How does a small protein cover a surface where arginines, clusters of acidic side chains and oily patches lie close together? Charged groups give up water reluctantly, while hydrocarbon tends to be buried. That was the problem posed by this site on ADP-ribose pyrophosphatase from Pseudomonadota.

The target sequence was: MRIRPSARLLLLDQFGCVLLFKFVFRSGALAGRQYWATPGGGLEEGETFEQAALRELSEETGFHTEQVGPSIGNRSFDLQLPDGEMVRAEEQFFAVRAERGAISDSGWTDLEREVMADHHWWSTAELVSSTEIIFPDGILDLMEAAAAQPALPIAARR

The starting design, a helical minibinder of 89 residues, was: MSKFEKKMKKILNEAMEKLKKYDLTIEEAKDFLERTKRLYRKLLKKKKNASDEEKQKLVDAFKEALEEYVENTKEYKEEKEEEKKKKNQ

Folding the sequences together gives this model.
């Protein structure tokens, strides 16, 4: 079974809110479908999870830090792709603190601009009451794990 | 938007139109977008120092990858529908 590794960011502001991006499909099979997800994505060839987390943080948000700490949560699950292939998704989540501020889209491709419709800093109260589709499922557990850490890496905008 | 980026956007939209009839789940759609985003970023890096001929080869590679994804999805979804019909008979 092929491994599909991803690094995701819990980017937390000074109020304990987590940054999520909204993805909206405007046409085609998925028109009208939307979901929210943490920043992050698949590892590039030769990357560690930590390197991918740093890259994704910079590319998708414009926040930078010199290092991420150890993963605060790992998920491993089997996923069937649309072509029927079974893969093992391996996700590692990295918590990073920052002061809430504007999200830089200077690292976004034009493709990302087509599908990434919005962002929002979600409070735990909003997450509890929301009917939106939010990835990951256990985001509140991850936020609790992050809050239990005595020190998190601090990122800044450029 | 560059000519390269316009061609890539068109290819993406055509693939999404072809996938319309298969009623993908939100997880399947998310997988498609994340794979496509990763491929697109990889091709943009190669474009940086590419000749016009090499740029066209990158466009063709993107098109082929998305068409393969669409065809594999079609074959699998149609196979699953045929199996469902046999079980209901």
């Amino acid at each position: 079974m092929r491994i599909r590794p991803s690094a995701r960011l819990l980017l937390l502001d000074q109020f304990g809110c987590v940054l999520l991006f909204k993805f909206v499909f405007r046409s085609g099979a998925l028109a009208g479908r939307q979901y929210w997800a943490t920043p992050g994505g698949g590892l590039e060839e030769g990357e560690t999870f930590e390197q991918a987390a740093l890259r994704e943080l910079s590319e998708e948000t414009g926040f930078h830090t010199e290092q991420v700490g150890p993963s605060i949560g790992n998920r491993s699950f089997d996923l069937q792709l649309p072509d029927g292939e079974m893969v093992r998704a391996e996700e590692q989540f990295f918590a990073v603190r920052a002061e809430r501020g504007a999200i830089s889209d200077s690292g976004w491709t034009d493709l990302e601009r087509e599908v990434m419709a919005d962002h929002h800093w979600w409070s735990t109260a909003e997450l509890v009451s929301s009917t939106e589709i939010i990835f990951p499922d256990g985001i509140l557990d991850l936020m609790e794990a992050a809050a239990a850490q005595p020190a998190l890496p601090i990122a800044a905008r450029r | 938007m560059s000519k390269f980026e316009k061609k890539m956007k068109k290819i993406l939209n055509e693939a999404m139109e072809k996938l319309k009839k298969y009623d993908l789940t939100i997880e399947e759609a998310k997988d498609f977008l994340e794979r496509t985003k990763r491929l697109y970023r990889k091709l943009l890096k190669k474009k940086k120092n590419a000749s016009d001929e090499e740029k066209q080869k990158l466009v063709d590679a993107f098109k082929e990858a998305l068409e393969e994804y669409v065809e594999n999805t079609k074959e699998y979804k149609e196979e699953k529908e045929e199996e469902k019909k046999k079980k209901n008979q």

Nothing was measured at the bench; the structures and all changes in binding were computed predictions.

The first candidate put valine in place of Leu19 in the binder's first helix and phenylalanine in place of Tyr76 in its third. It was a poorer predicted binder than the start. One replacement shortened a side chain and the other removed a hydroxyl, but neither design could be placed reliably on the target, so contacts offered no explanation.

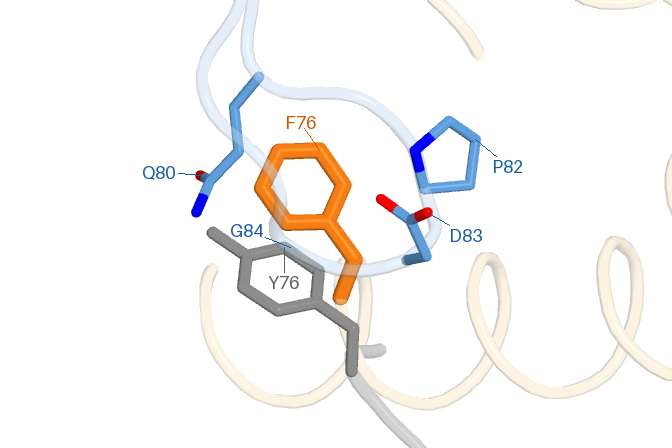
Phenylalanine in place of Tyr76 near target Gln80, Pro82, Asp83 and Gly84, with the old side chain gray, the new one orange and target residues blue. Dashes in these pictures mark polar contacts in a single prediction; some don't hold up in repeat predictions, and the text doesn't count them.

Glutamine in place of Lys7 in the first helix, with lysine in place of Arg41 in the second, left predicted binding about the same. Position 41 kept its positive charge, the binder's orientation stayed uncertain, and the start remained the current lead.

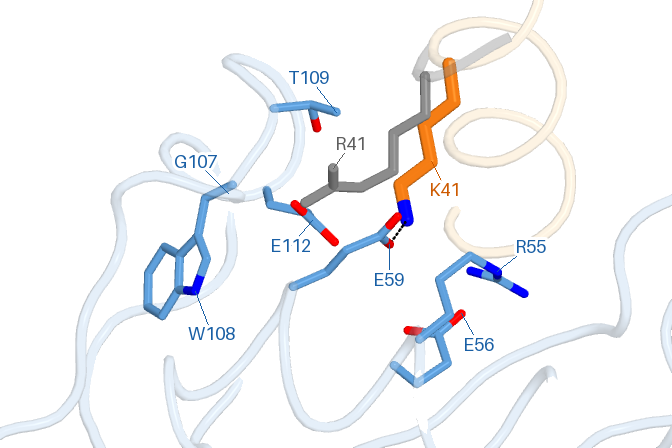
Lysine in place of Arg41, with target residues including Glu59, Thr109 and Glu112.

Next came glutamine in place of Leu19 and glycine in place of Leu24, a binder loop residue. The pair was predicted to weaken binding. Losing two leucines may have loosened the fold, though there was no dependable model of the complex to consult.

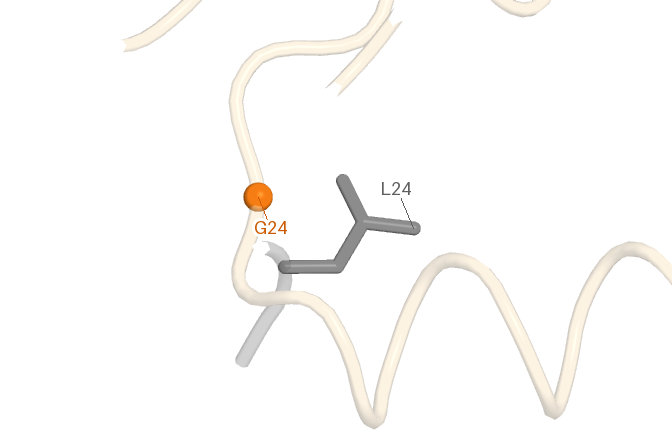
Glycine in place of Leu24, with the old binder laid onto the new pose and no target residue near enough to draw.

Glutamate in place of Asp31, in the second helix, was predicted to strengthen binding. The binder now took up a well-defined position, with Glu31 forming a salt bridge to target Arg4 and resting against target Leu79 and Leu81. The charge was unchanged, so the extra methylene probably supplied both reach and some nonpolar surface. This candidate became the current lead.

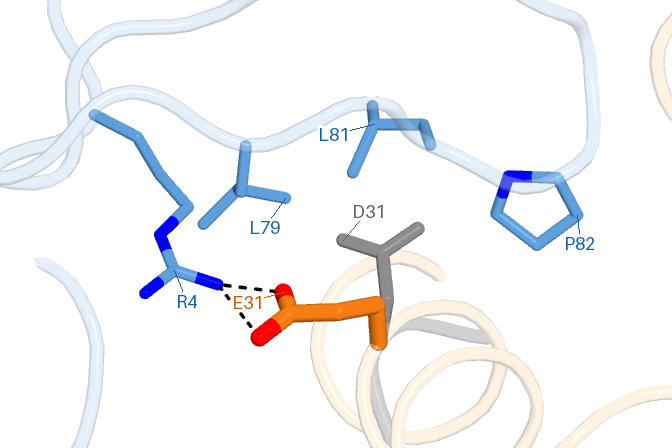
Glutamate in place of Asp31, beside target Arg4, Leu79, Leu81 and Pro82.

With glutamate in place of Lys9, in the first helix, predicted binding hardly moved. The lysine had paired with target Glu114, whereas the glutamate set a like charge against it. Either that exchange mattered little, or a new salt bridge from binder Arg41 to target Glu56 compensated. The replacement was not kept.

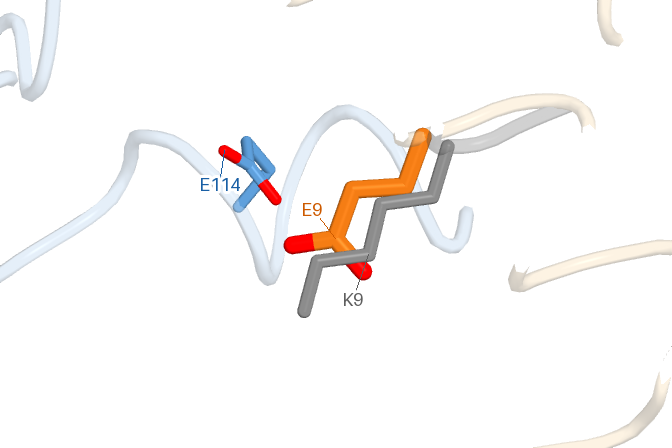
Glutamate in place of Lys9, next to target Glu114.

Leucine in place of Lys9, together with phenylalanine in place of Leu12, gave a better predicted binder. Position 9 left target Glu114 to lie against Asp110 and Leu111, while the ring at 12 kept target Leu111 and reached Val115. Elsewhere, binder Lys30 drew away from the like charge of target Arg8. Fuller cover of a hydrophobic patch was a plausible cause, though neither replacement could be credited alone. Both were carried forward.

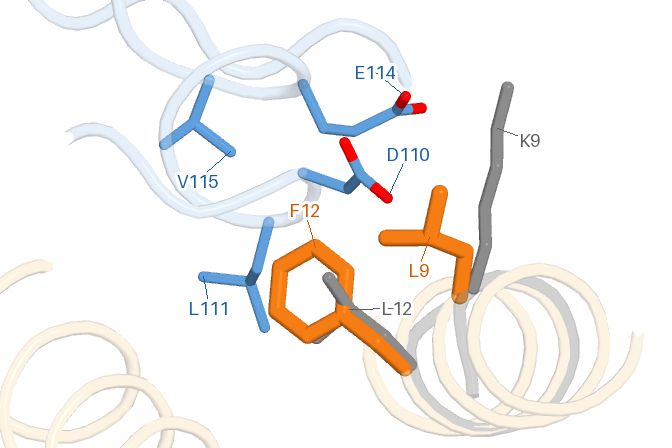
Leucine in place of Lys9 and phenylalanine in place of Leu12, with target Asp110, Leu111, Glu114 and Val115.

In the second helix, histidine in place of Glu28 and phenylalanine in place of Lys37 were predicted to weaken binding sharply. In the current lead, Glu28 touched target Pro82, and Lys37 lay along target Leu111 and Glu112. A ring may have suited that partly acidic neighborhood less than lysine did, but the candidate had no reliable placement, and the two effects could not be separated.

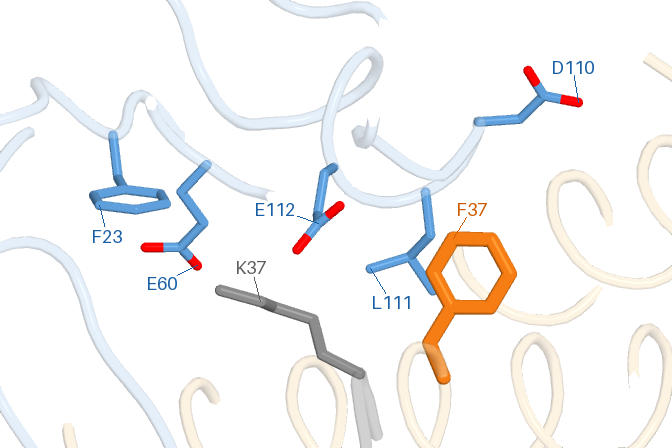
Phenylalanine in place of Lys37, overlaid on the earlier pose near target Phe23, Glu60, Leu111 and Glu112.

Serine in place of Glu27, also in the second helix, made a poorer predicted binder. Glutamate had leaned on target Phe135, which the short serine only grazed. That loss apparently outweighed a new salt bridge between binder Glu34 and target Arg4.

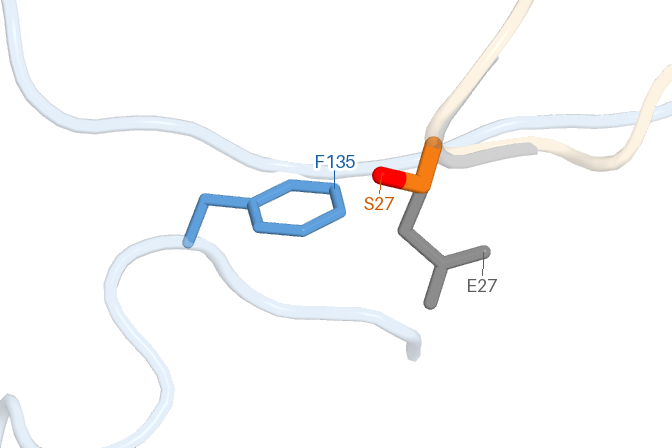
Serine in place of Glu27, beside target Phe135.

Another candidate carried glutamine in place of Glu17 in the first helix and lysine in place of Asn72 in the third. It was a far poorer predicted binder. Glu17 had made a hydrogen bond to the backbone of target Gly28, while glutamine merely brushed target Ser27. Position 72 still met target Asp83, although binder Thr73 no longer did. The missing hydrogen bond may have mattered, but contacts were also gained elsewhere, and the size of the drop was not well explained.

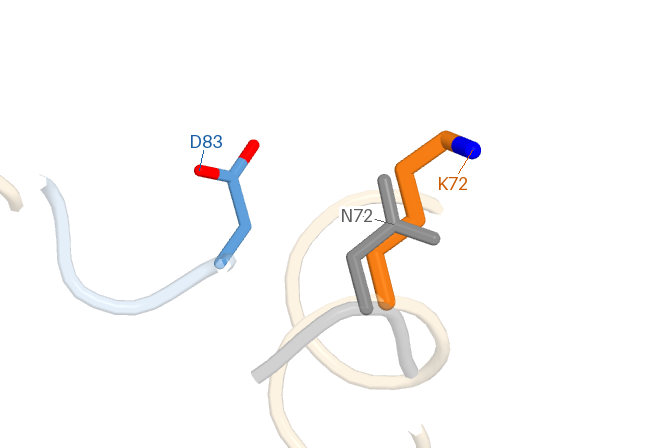
Lysine in place of Asn72, next to target Asp83.

Valine in place of Ile26 and leucine in place of Glu27 were together predicted to strengthen binding. Valine kept the same target partners, Arg33, Tyr35, Ile133 and Phe135, while leucine held Phe135 and added Leu79. Binder Asp23 also paired with target Arg33, though binder Asn72 and Thr73 left target Asp83. Taken with the serine result, this suggested that position 27 benefited from nonpolar bulk, although leucine was never tested alone. The pair entered the current lead.

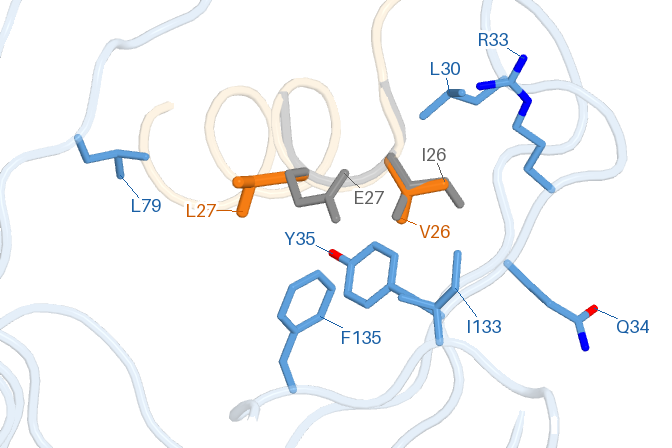
Valine in place of Ile26 and leucine in place of Glu27, with target residues including Arg33, Tyr35, Leu79, Ile133 and Phe135.

Further along that helix, valine in place of Leu33 was predicted to weaken binding greatly. Leucine had spanned target Phe23, Phe25 and Val115; valine reached only Phe25. The shorter side chain probably left a hydrophobic hollow underfilled, and its branching near the backbone may also have suited the helix less.

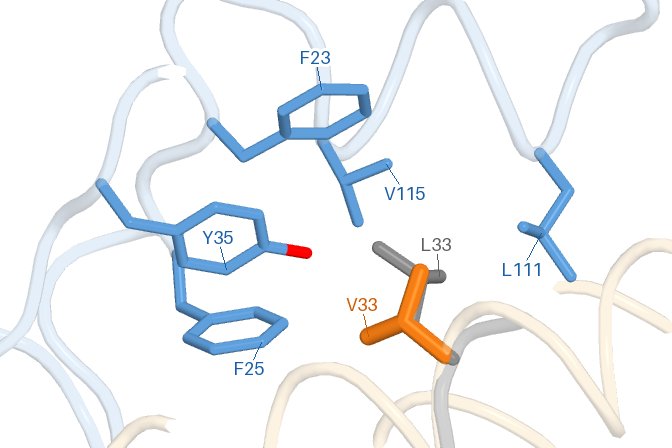
Valine in place of Leu33, among target Phe23, Phe25, Tyr35, Leu111 and Val115.

Arginine in place of Tyr40, combined with valine in place of Arg41, produced a much poorer predicted binder. Tyr40 had covered target Thr109 and Leu111. Arg41 had formed salt bridges with target Glu59 and Glu112 and a hydrogen bond to the backbone of Gly107. Valine could offer none of those polar bonds, but with two changes and no trustworthy docking, its share was unknown.

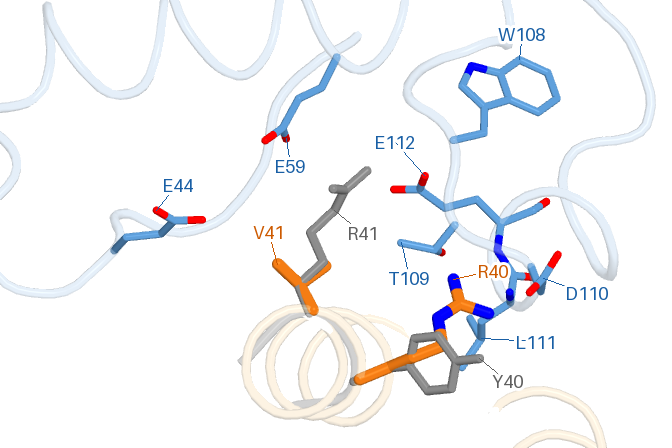
Arginine in place of Tyr40 and valine in place of Arg41, overlaid on the earlier pose near target Glu59, Thr109, Leu111 and Glu112.

Tryptophan in place of Glu28, with phenylalanine in place of Tyr76, was predicted to weaken binding severely, and the complex lost its defined arrangement. Tyr76 had lain against target Gln80, Asp83 and Gly84, making a hydrogen bond to Gln80. The missing hydroxyl, crowding by tryptophan near target Pro82, or both could have been responsible.

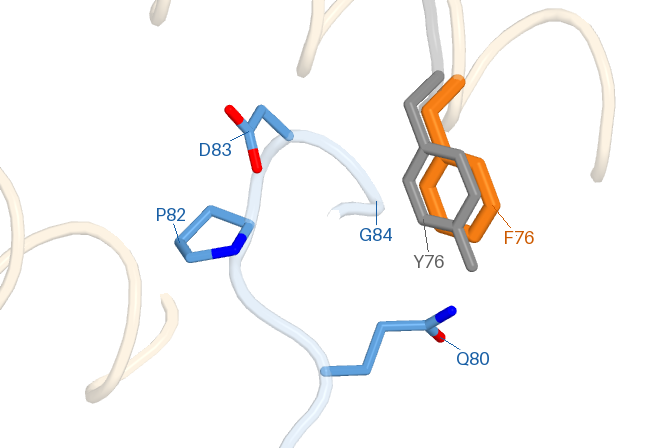
Phenylalanine in place of Tyr76, overlaid on the earlier pose beside target Gln80, Pro82, Asp83 and Gly84.

Back in the first helix, glutamine in place of Leu9 and leucine in place of Phe12 yielded a poorer predicted binder. Position 9 shifted from target Asp110 and Leu111 to Glu114, position 12 lost target Val115, and binder Leu33 slipped off target Phe23. Thinner hydrophobic cover seemed the likely reason.

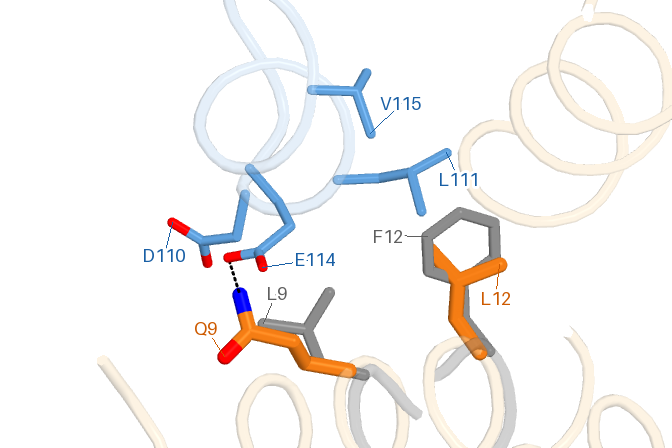
Glutamine in place of Leu9 and leucine in place of Phe12, with target Asp110, Leu111, Glu114 and Val115.

Leucine in place of Lys20, in the same helix, was predicted to strengthen binding. Lysine had rested on target Gly28 and Ala29. Leucine nestled against target Phe25, Ser27 and Leu30, and its backbone made a hydrogen bond with that of Ala29. This fit against the loop apparently outweighed the contacts lost between binder Met16 and target Phe25, and from binder Asp23 and Leu24 to target Arg33. The candidate became the current lead.

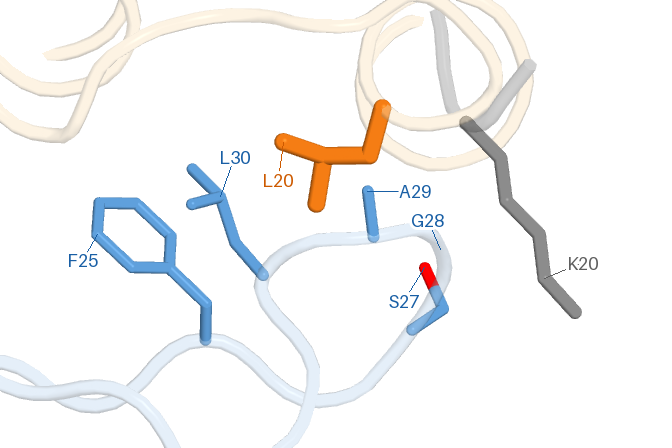
Leucine in place of Lys20, beside target Phe25, Ser27, Gly28, Ala29 and Leu30.

The candidate with aspartate in place of Glu28 and methionine in place of Arg41 was a far poorer predicted binder. It could not be positioned with confidence. Methionine had length but no charge to offer target Glu59 and Glu112, a plausible cause, though the shorter acid near target Pro82 may have contributed.

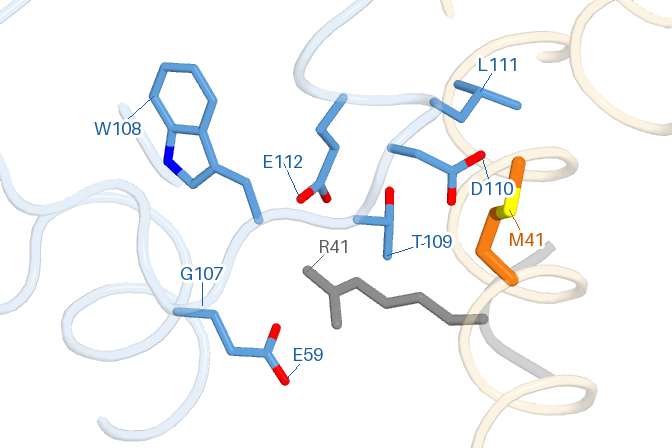
Methionine in place of Arg41, overlaid on the earlier pose near target Glu59, Gly107, Thr109 and Glu112.

Arginine in place of Tyr40, this time alone, was predicted to weaken binding greatly. Arginine still touched target Thr109 and Leu111, and it traded tyrosine's hydrogen bond to target Asp110 for a salt bridge. Among other shifts, however, binder Leu9, Asn13 and Val26 lost their respective holds on target Leu111, Glu114 and Phe135. The flat ring probably seated the helices in a way that a flexible charged chain could not.

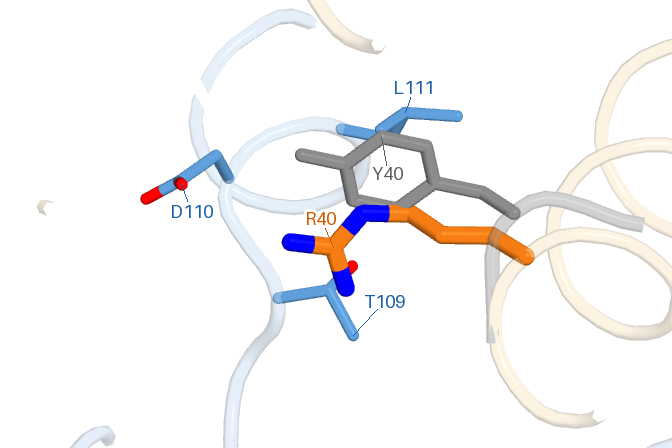
Arginine in place of Tyr40, with target Thr109, Asp110 and Leu111.

The best design overall was therefore the candidate that added Leu20 to the retained Leu9, Phe12, Val26, Leu27 and Glu31. It was a far better predicted binder than the start.

Its sequence was: MSKFEKKMLKIFNEAMEKLLKYDLTVLEAKEFLERTKRLYRKLLKKKKNASDEEKQKLVDAFKEALEEYVENTKEYKEEKEEEKKKKNQ

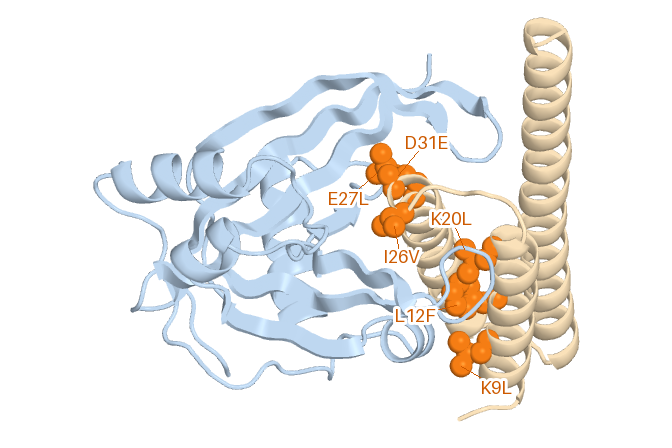
The whole final complex, with the target pale blue, the binder pale orange and side chains that differ from the start as orange spheres.

What, then, did this target want? The predictions favored a second helix that matched each patch along its path. That meant nonpolar side chains at binder positions 26 and 27 around target Phe135, glutamate's reach at 31 toward target Arg4, leucine's length at 33 against target Phe25, and tyrosine at 40 over target Thr109 and Leu111. On the first helix, they favored hydrophobic residues at 9 and 12, as a pair, and leucine at 20 against the target's loop.

With less certainty, since these positions changed only in pairs, the predictions favored keeping binder Lys37 and Arg41 opposite the target's glutamates, Glu28 beside target Pro82, and Tyr76 bonded to target Gln80. They argued against shortening the side chains at 27 or 33, removing the positive charge at 37 or 41, and exchanging the ring at 40 for arginine, even when that offered a new salt bridge.